Reading a minibinder interface on the thioesterase PaaI

The target is the acyl-coenzyme A thioesterase PaaI from Actinomycetes, or possibly one domain of it: MRVQEIYERSLRVPVVGRTVFSLAAAAKAPYFLSISPKVLELRPNYAEVRVRNWWGTHNHIGTVHAIAAANGLEMAMGVLAEVTIPSRLRWIPKGMQLNYVALSTSSLTAIAETDPEDWLEPGEVPVRVRAVRSDGVTTVEGTITLHLSLR

The starting design is a 68-residue minibinder: QEFRVTREEAEILADMLAEFFGDPEWAEYYGRPLVVTTREEGDRMTVTAQRGPDSEPEFRFVFIDANQ

Co-folded model of the target and the binder:
Amino acid sequence: MRVQEIYERSLRVPVVGRTVFSLAAAAKAPYFLSISPKVLELRPNYAEVRVRNWWGTHNHIGTVHAIAAANGLEMAMGVLAEVTIPSRLRWIPKGMQLNYVALSTSSLTAIAETDPEDWLEPGEVPVRVRAVRSDGVTTVEGTITLHLSLR
Amino acid sequence: QEFRVTREEAEILADMLAEFFGDPEWAEYYGRPLVVTTREEGDRMTVTAQRGPDSEPEFRFVFIDANQ
């Protein structure tokens, strides 16, 4: 709840607020900055992060590199977890299974979703993830598995 | 990094950053809680987060009053 309230406060400052929040959120794992991330949506059990299509995220054929897309999915998962996890629990990522199902020919929206019931006690949380092109085509889809334990 | 915003907007963002970086969880990354400082000098408001009072800032945000 604390991170969600912080995100919502950032939105009171048009354009700049979302940028500042996204930079601050990426600070926990600065490698996230390599995709020029922007948090587009953030609420319990749901997050969207923009992965920018530019030279620094390209593969050898000029589309968004598969690893850059995965980086965006991990960031979406991370901000989702921070706004969703109860204060008595902590999380770590355990694994990721992704399928690359189309070329990432535009900037991507990296989307993460979870079920509220999965956060109630220690155990595993399957975070459903997908990266979507500007034309609506999903290019990467899969699951990031989190492990929850008592703080 | 520097951002041009109104003074009211700078206060909102500085409070947000102080709360975000003031979270004790950051000690897991740096071995100790971050020290968060907000300084106001003229038309400029600077938020820094650092490992200790004599350390170089880990993060620095500068807000410059867009209204001059």

The site is mostly helical. Target residues Ile6, Val13, Val16, Val20, Phe21, Leu23, Ala24, Ala25 and Ala27 form a nonpolar surface, bordered by Arg9, Arg12 and Lys28. The binder covers it with its first helix and its first and fourth strands, while its second helix meets target Lys28. All structures and binding changes here are computed, not measured. Each trial modifies the best design so far, called the reference.

Trial 1 makes R51Y and P57V, and the prediction is binding about level with the reference. Neither binder position has a steady contact beforehand. Now Tyr51 rests on target Ala27 and Pro30, and Val57 on Ala27. However, binder Phe59 shifts from target Ala27 to Val20 and Ala24, and binder Met16 loses target Ser10 and Val20. The gains and losses may cancel, and the starting design remains the reference.

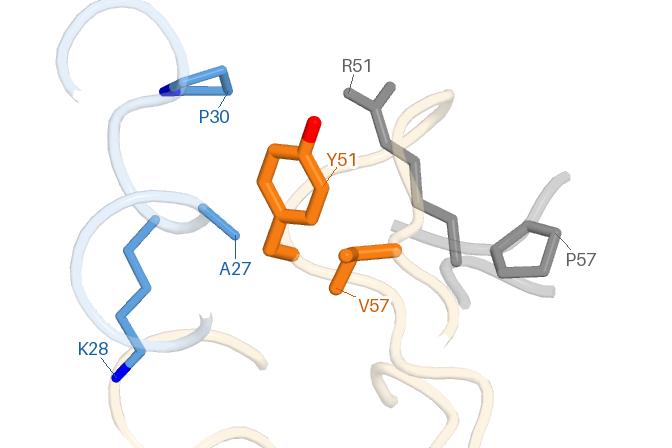
R51Y and P57V near target Ala27, Lys28 and Pro30, with the old binder laid onto the new pose, old side chains gray, new ones orange and target residues blue. Dashes in these pictures mark polar contacts in a single prediction; the discussion ignores those that don't recur across predictions.

In trial 2, Q1W, F20Y and F21T make for a far worse predicted binder. In the reference, binder Phe20 lies against target Ile6, Ala24 and Ala25, binder Phe21 covers Ala24 and Ala27, and binder Gln1 only grazes Leu23. The variant cannot be placed reliably, so its contacts are unknown. Burying a hydroxyl at position 20, or removing the ring at 21, plausibly suits this nonpolar patch poorly.

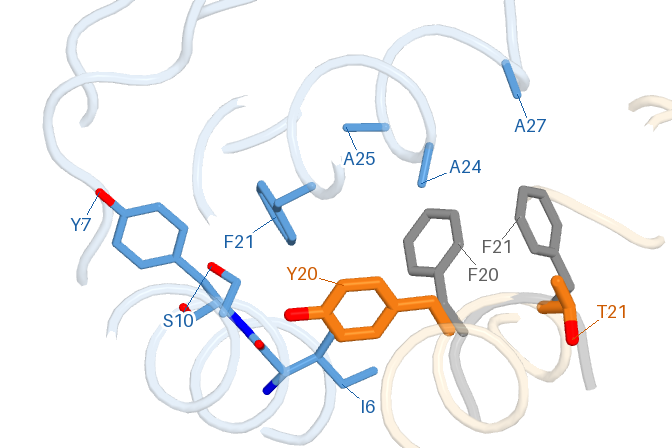
F20Y and F21T, laid onto the earlier pose, with target Ile6, Tyr7, Ser10, Phe21, Ala24, Ala25 and Ala27.

When trial 3 introduces L13V, M16A, E19D and W26F, predicted binding is greatly weakened, and no dependable pose emerges. Each substitution shrinks a contacting side chain. Binder Leu13 ordinarily meets target Val13, Met16 spans target Ile6, Ser10, Val20 and Phe21, Glu19 forms a salt bridge with target Arg9, and Trp26 lies on target Lys28. Lost reach is a likely cause.

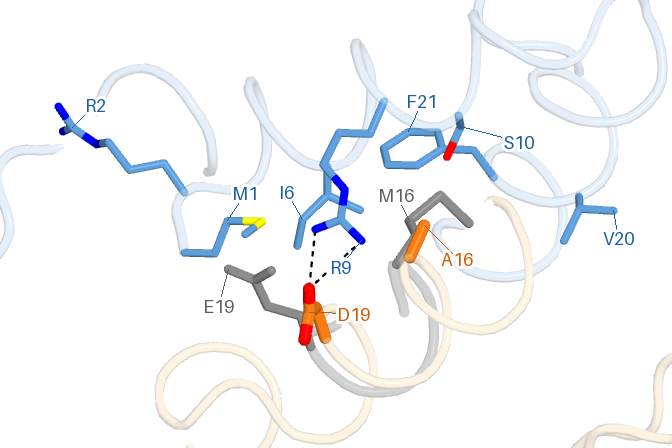
M16A and E19D with target Ile6, Arg9, Ser10, Val20 and Phe21.

For trial 4, with F3Y, V5I, I12E and E19L, the computed verdict is much weaker binding. In the reference, binder Phe3 and Val5 share target Val16, and binder Ile12 touches target Arg12 and Val13. The variant's placement is uncertain, but putting a charge beside Val13 and removing the acid that pairs with Arg9 could both be costly.

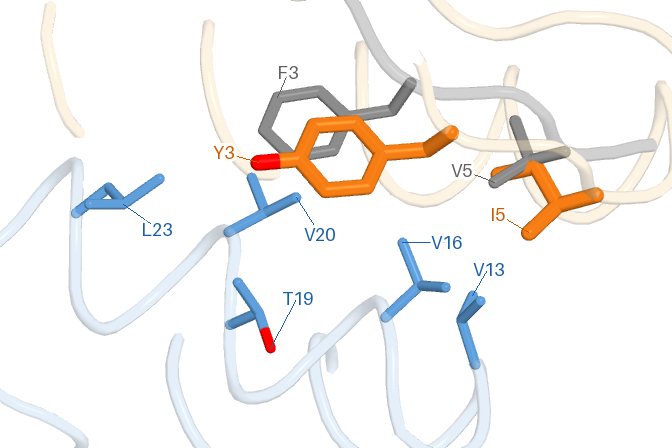
F3Y and V5I with target Val13, Val16, Thr19, Val20 and Leu23.

In trial 5, E9R, D15I, F59D and F61Y give a binder expected to be far worse, with no trustworthy pose. Beforehand, binder Glu9 leans on target Val13 and Asp15 skims target Arg9, while binder Phe59 covers Ala27 and binder Phe61 covers Val20 and Leu23. F59D is a natural suspect, since stripping water from a carboxylate is expensive, but its effect is not isolated.

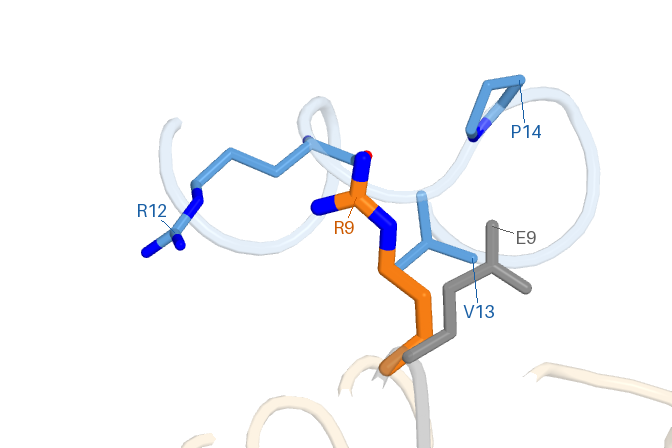
E9R, laid onto the earlier pose, with target Arg12, Val13 and Pro14.

When L13K and M16L enter in trial 6, modelled binding falls sharply and the binder finds no clear position. Lysine brings a charge to where binder Leu13 meets target Val13. Leucine keeps position 16 nonpolar, but its branched shape may not follow methionine between target Ile6 and Phe21.

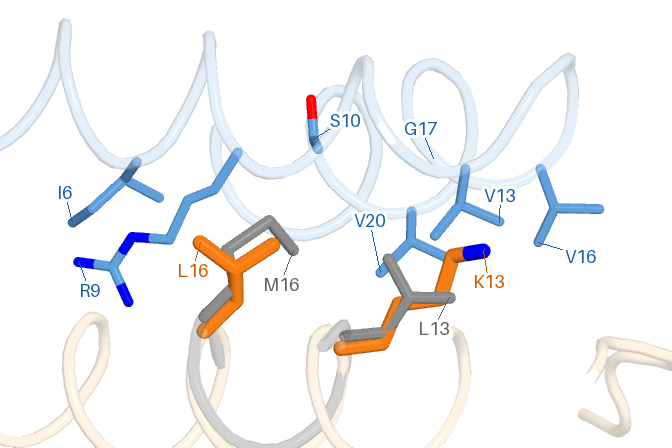
M16L and L13K, laid onto the earlier pose, with target Ile6, Ser10, Val13, Val16 and Val20.

Trial 7 combines L17G, W26H and F61Y, and predicted binding is far below the reference. Binder Leu17 and Phe61 ordinarily touch target Val20, and binder Trp26 touches Lys28. Glycine removes a side chain and tends to destabilize helices, while histidine offers less surface than tryptophan. Without a reliable pose, these remain possible explanations only.

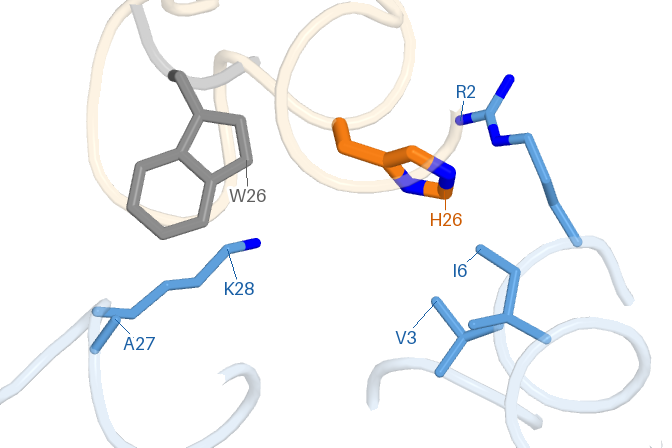
W26H, laid onto the earlier pose, with target Arg2, Val3, Ile6, Ala27 and Lys28.

In trial 8, F3Y, D15K, L17V and E19A make for a much poorer predicted binder, again with an unresolved pose. Alanine cannot keep the salt bridge to target Arg9, and binder Lys15 would put a like charge near that arginine. Valine at binder position 17 may also fall short of target Val20. The reference is still the starting design.

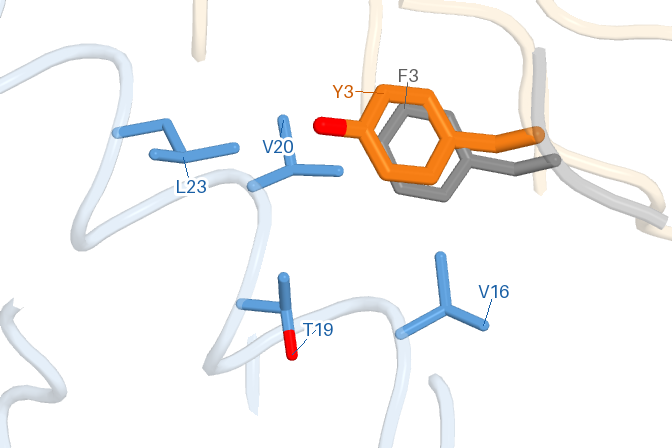
F3Y with target Val16, Thr19, Val20 and Leu23.

When trial 9 introduces T38V, E56R, P57V and N67P, predicted binding improves. Of the new binder residues, only Val57 makes a steady contact, with target Ala27. Binder Phe59 moves from Ala27 onto target Val20, Leu23 and Ala24, while binder Met16 and Phe61 release Val20. Valine suits a strand better than proline and may help this repacking. Yet P57V also appears in trial 1 without a net gain, so the accompanying substitutions seem to matter. All four are carried forward.

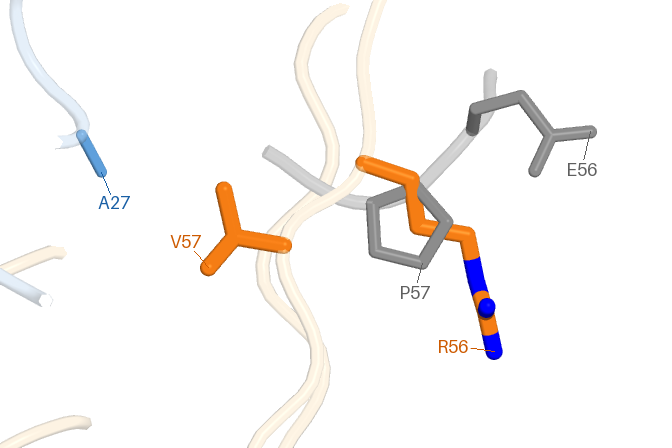
P57V and E56R with target Ala27, the old binder laid onto the new pose.

For F20Q, E25R and E28M in trial 10, the prediction is a large loss of binding, with no credible pose. In the new reference, binder Phe20 contacts target Ile6, Ala24, Ala25 and Lys28, and binder Glu25 and Glu28 both form salt bridges with target Arg151. The variant trades the ring for a polar amide, removes both acids and adds a positive charge, any of which could hurt.

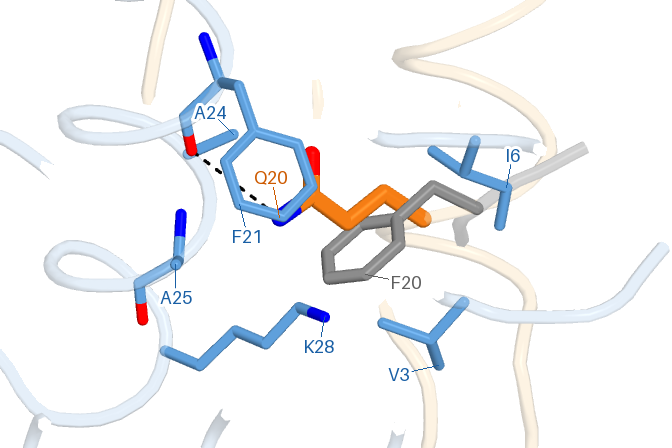
F20Q with target Val3, Ile6, Phe21, Ala24, Ala25 and Lys28.

In trial 11, E28A, A49V and I64T yield a worse predicted binder. Binder position 28 loses its salt bridge to target Arg151, and binder Val57 comes away from target Ala27. The missing charge pair is a reasonable explanation, although positions 49 and 64, which have no steady target contact before or after, could act through the binder's fold.

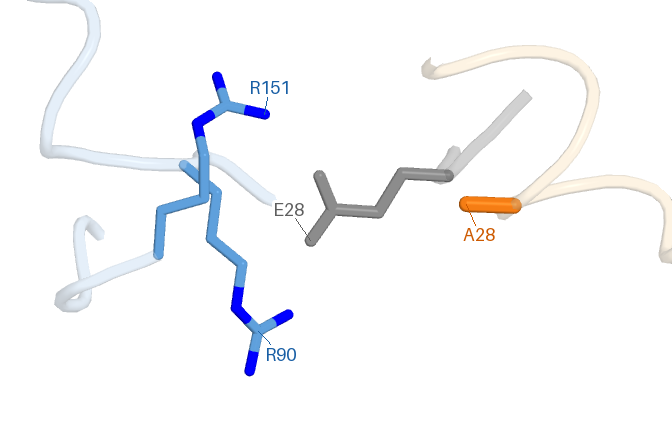
E28A with target Arg90 and Arg151.

When W26Y and L34F are introduced in trial 12, computed binding improves. Binder Tyr26 lies against target Lys28, as the tryptophan does, and Phe34, in a binder loop, just reaches that lysine where leucine makes no lasting contact. Lysine's long hydrocarbon stem can pack against rings, which may contribute, though so light a touch explains little. Both substitutions join the reference.

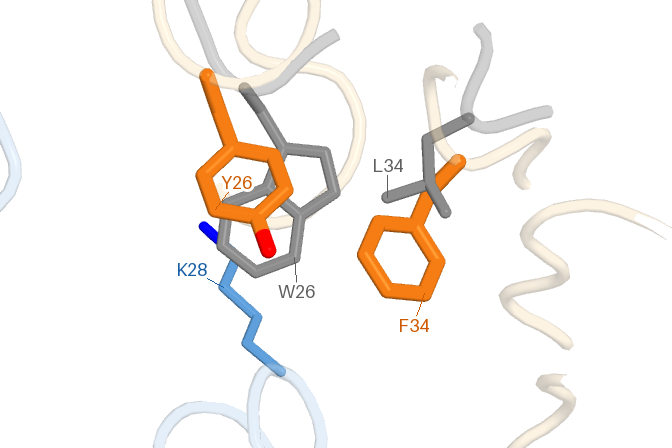
W26Y and L34F with target Lys28.

Trial 13 makes Y26W, P33E and R51Y, and the prediction is stronger binding than the reference. The restored binder Trp26 keeps the contact with target Lys28. Neither Glu33 nor Tyr51 touches the target steadily, and the faint contact of binder Arg51 with Lys28 disappears. The contacts do not explain this gain. All three substitutions are kept, alongside Phe34.

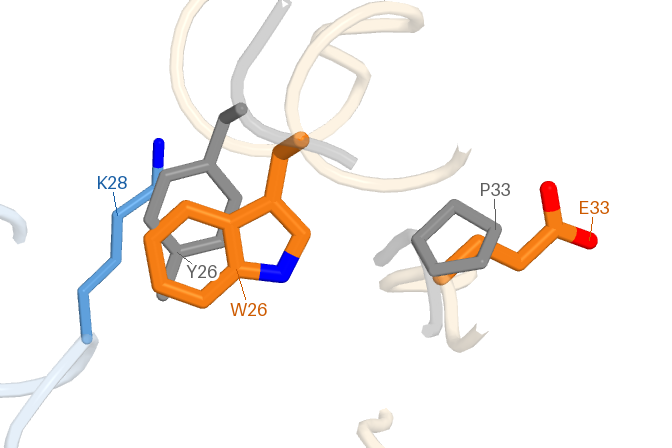
Y26W and P33E with target Lys28.

In trial 14, E9Y, E25D and W26T make for a far worse binder in the model. Some contacts are added: binder Tyr9 reaches target Pro14 as well as Val13, binder Phe21 gains Ala27, and binder Tyr29 gains Trp91. But the shorter Asp25 loses the salt bridge to target Arg151, and Thr26 only brushes target Lys28 and Glu82. Those losses probably outweigh the added packing.

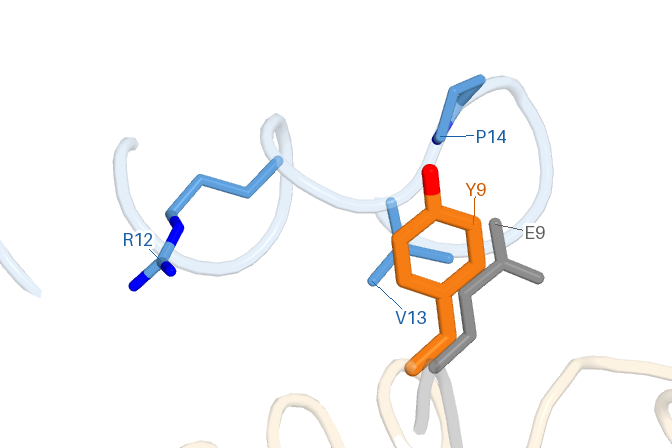
E9Y with target Arg12, Val13 and Pro14.

When trial 15 introduces I12F and F20W, predicted binding is greatly weakened. Binder Phe12 adds target Arg9 and Arg12 to the existing contact with Val13. Binder Trp20 retains the phenylalanine's partners and adds a hydrogen bond to the backbone of target Ala24. The contacts give no reason for the loss, although the larger rings may strain the fit. An interface that touches more is not necessarily better.

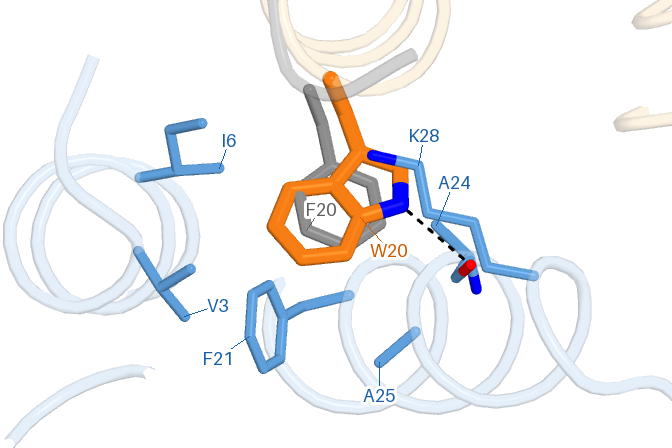
F20W with target Val3, Ile6, Phe21, Ala24, Ala25 and Lys28.

For V5N, E9Q and F34L in trial 16, computed binding is far below the reference. Binder Val5 sits against target Val16, whereas the polar Asn5 only skims Val13 and Val16. Binder Phe34, by now settled against target Lys28, loses that contact as leucine. Binder Gln9 still meets Val13, and binder Tyr51 gains a hydrogen bond to the backbone of target Ala27, so lost packing at positions 5 and 34 seems the likelier cause.

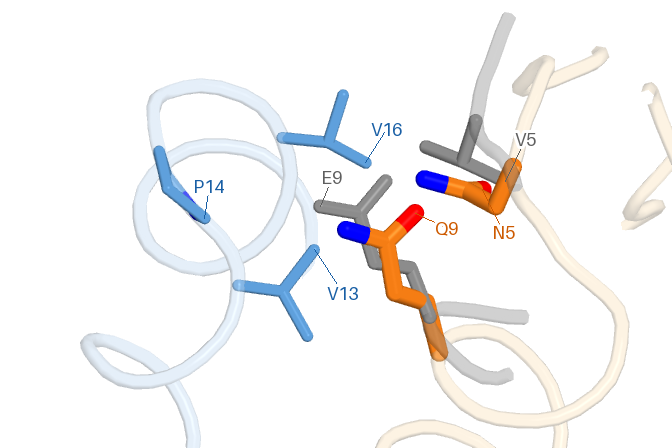
E9Q and V5N with target Val13, Pro14 and Val16.

In trial 17, D15E and F34P make for a worse predicted binder. Binder position 15 gives up its light touch on target Arg9, and position 34 no longer holds target Lys28. Binder Tyr29 and Val57 also leave target Arg90 and Ala27, respectively, although Tyr51 again bonds to the Ala27 backbone. Together with trials 12 and 16, this suggests that a ring at position 34 helps, though no trial changes it alone.

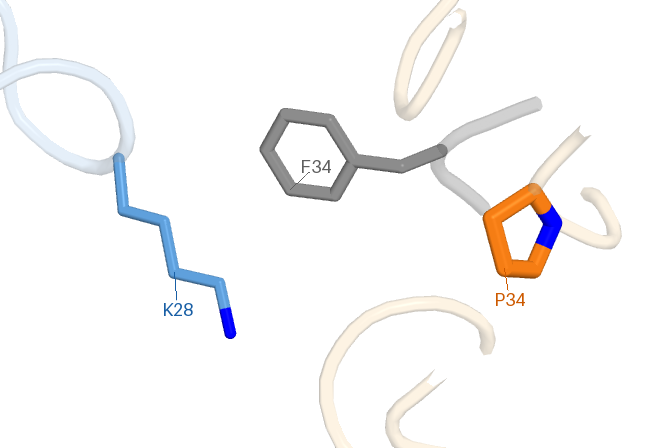
F34P with target Lys28.

The best design overall is the one from trial 13: QEFRVTREEAEILADMLAEFFGDPEWAEYYGREFVVTVREEGDRMTVTAQYGPDSRVEFRFVFIDAPQ

It carries P33E, L34F, T38V, R51Y, E56R, P57V and N67P. Its interface is modelled with confidence, and it is predicted to bind far better than the starting design.

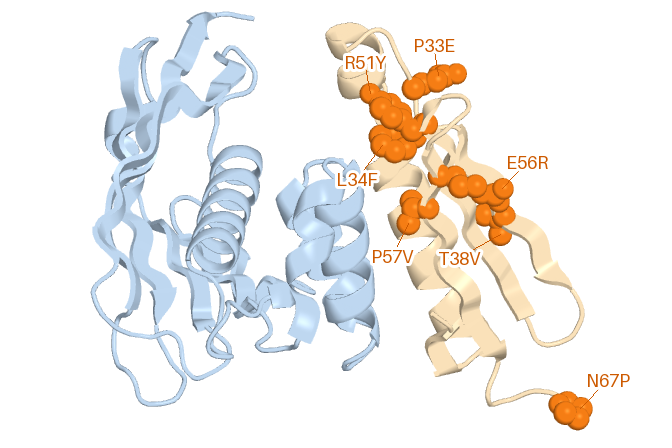
The whole final complex, with the target pale blue, the binder pale orange and side chains that differ from the start as orange spheres.

The predictions favor a binder that covers the target's nonpolar helical surface with closely fitted nonpolar side chains. Binder Met16 and Phe20 share target Ile6 and Phe21, and Phe20 also makes a backbone hydrogen bond to target Lys28. Binder Ile12 and Leu13 cover target Val13, while Phe3, Val5 and Leu17 cover the patch of target Val16 and Val20. On the binder's fourth strand, Val57 meets target Ala27 and Phe59 meets target Val20, Leu23 and Ala24. At the rim, the favored arrangement has the binder's aromatic Phe21, Trp26 and Phe34 around target Lys28, its Tyr29 against target Arg90, and glutamates at 19 and 25 reaching target Arg9 and Arg151.

Because every trial combines substitutions, the warnings for single positions are inferences. The predictions argue against putting charged or polar groups into the nonpolar center, shortening or removing the binder's glutamates at 19, 25 and 28, and taking rings away from target Lys28. They also disfavor enlarging binder Ile12 and Phe20 together, even though the larger side chains touch more of the target.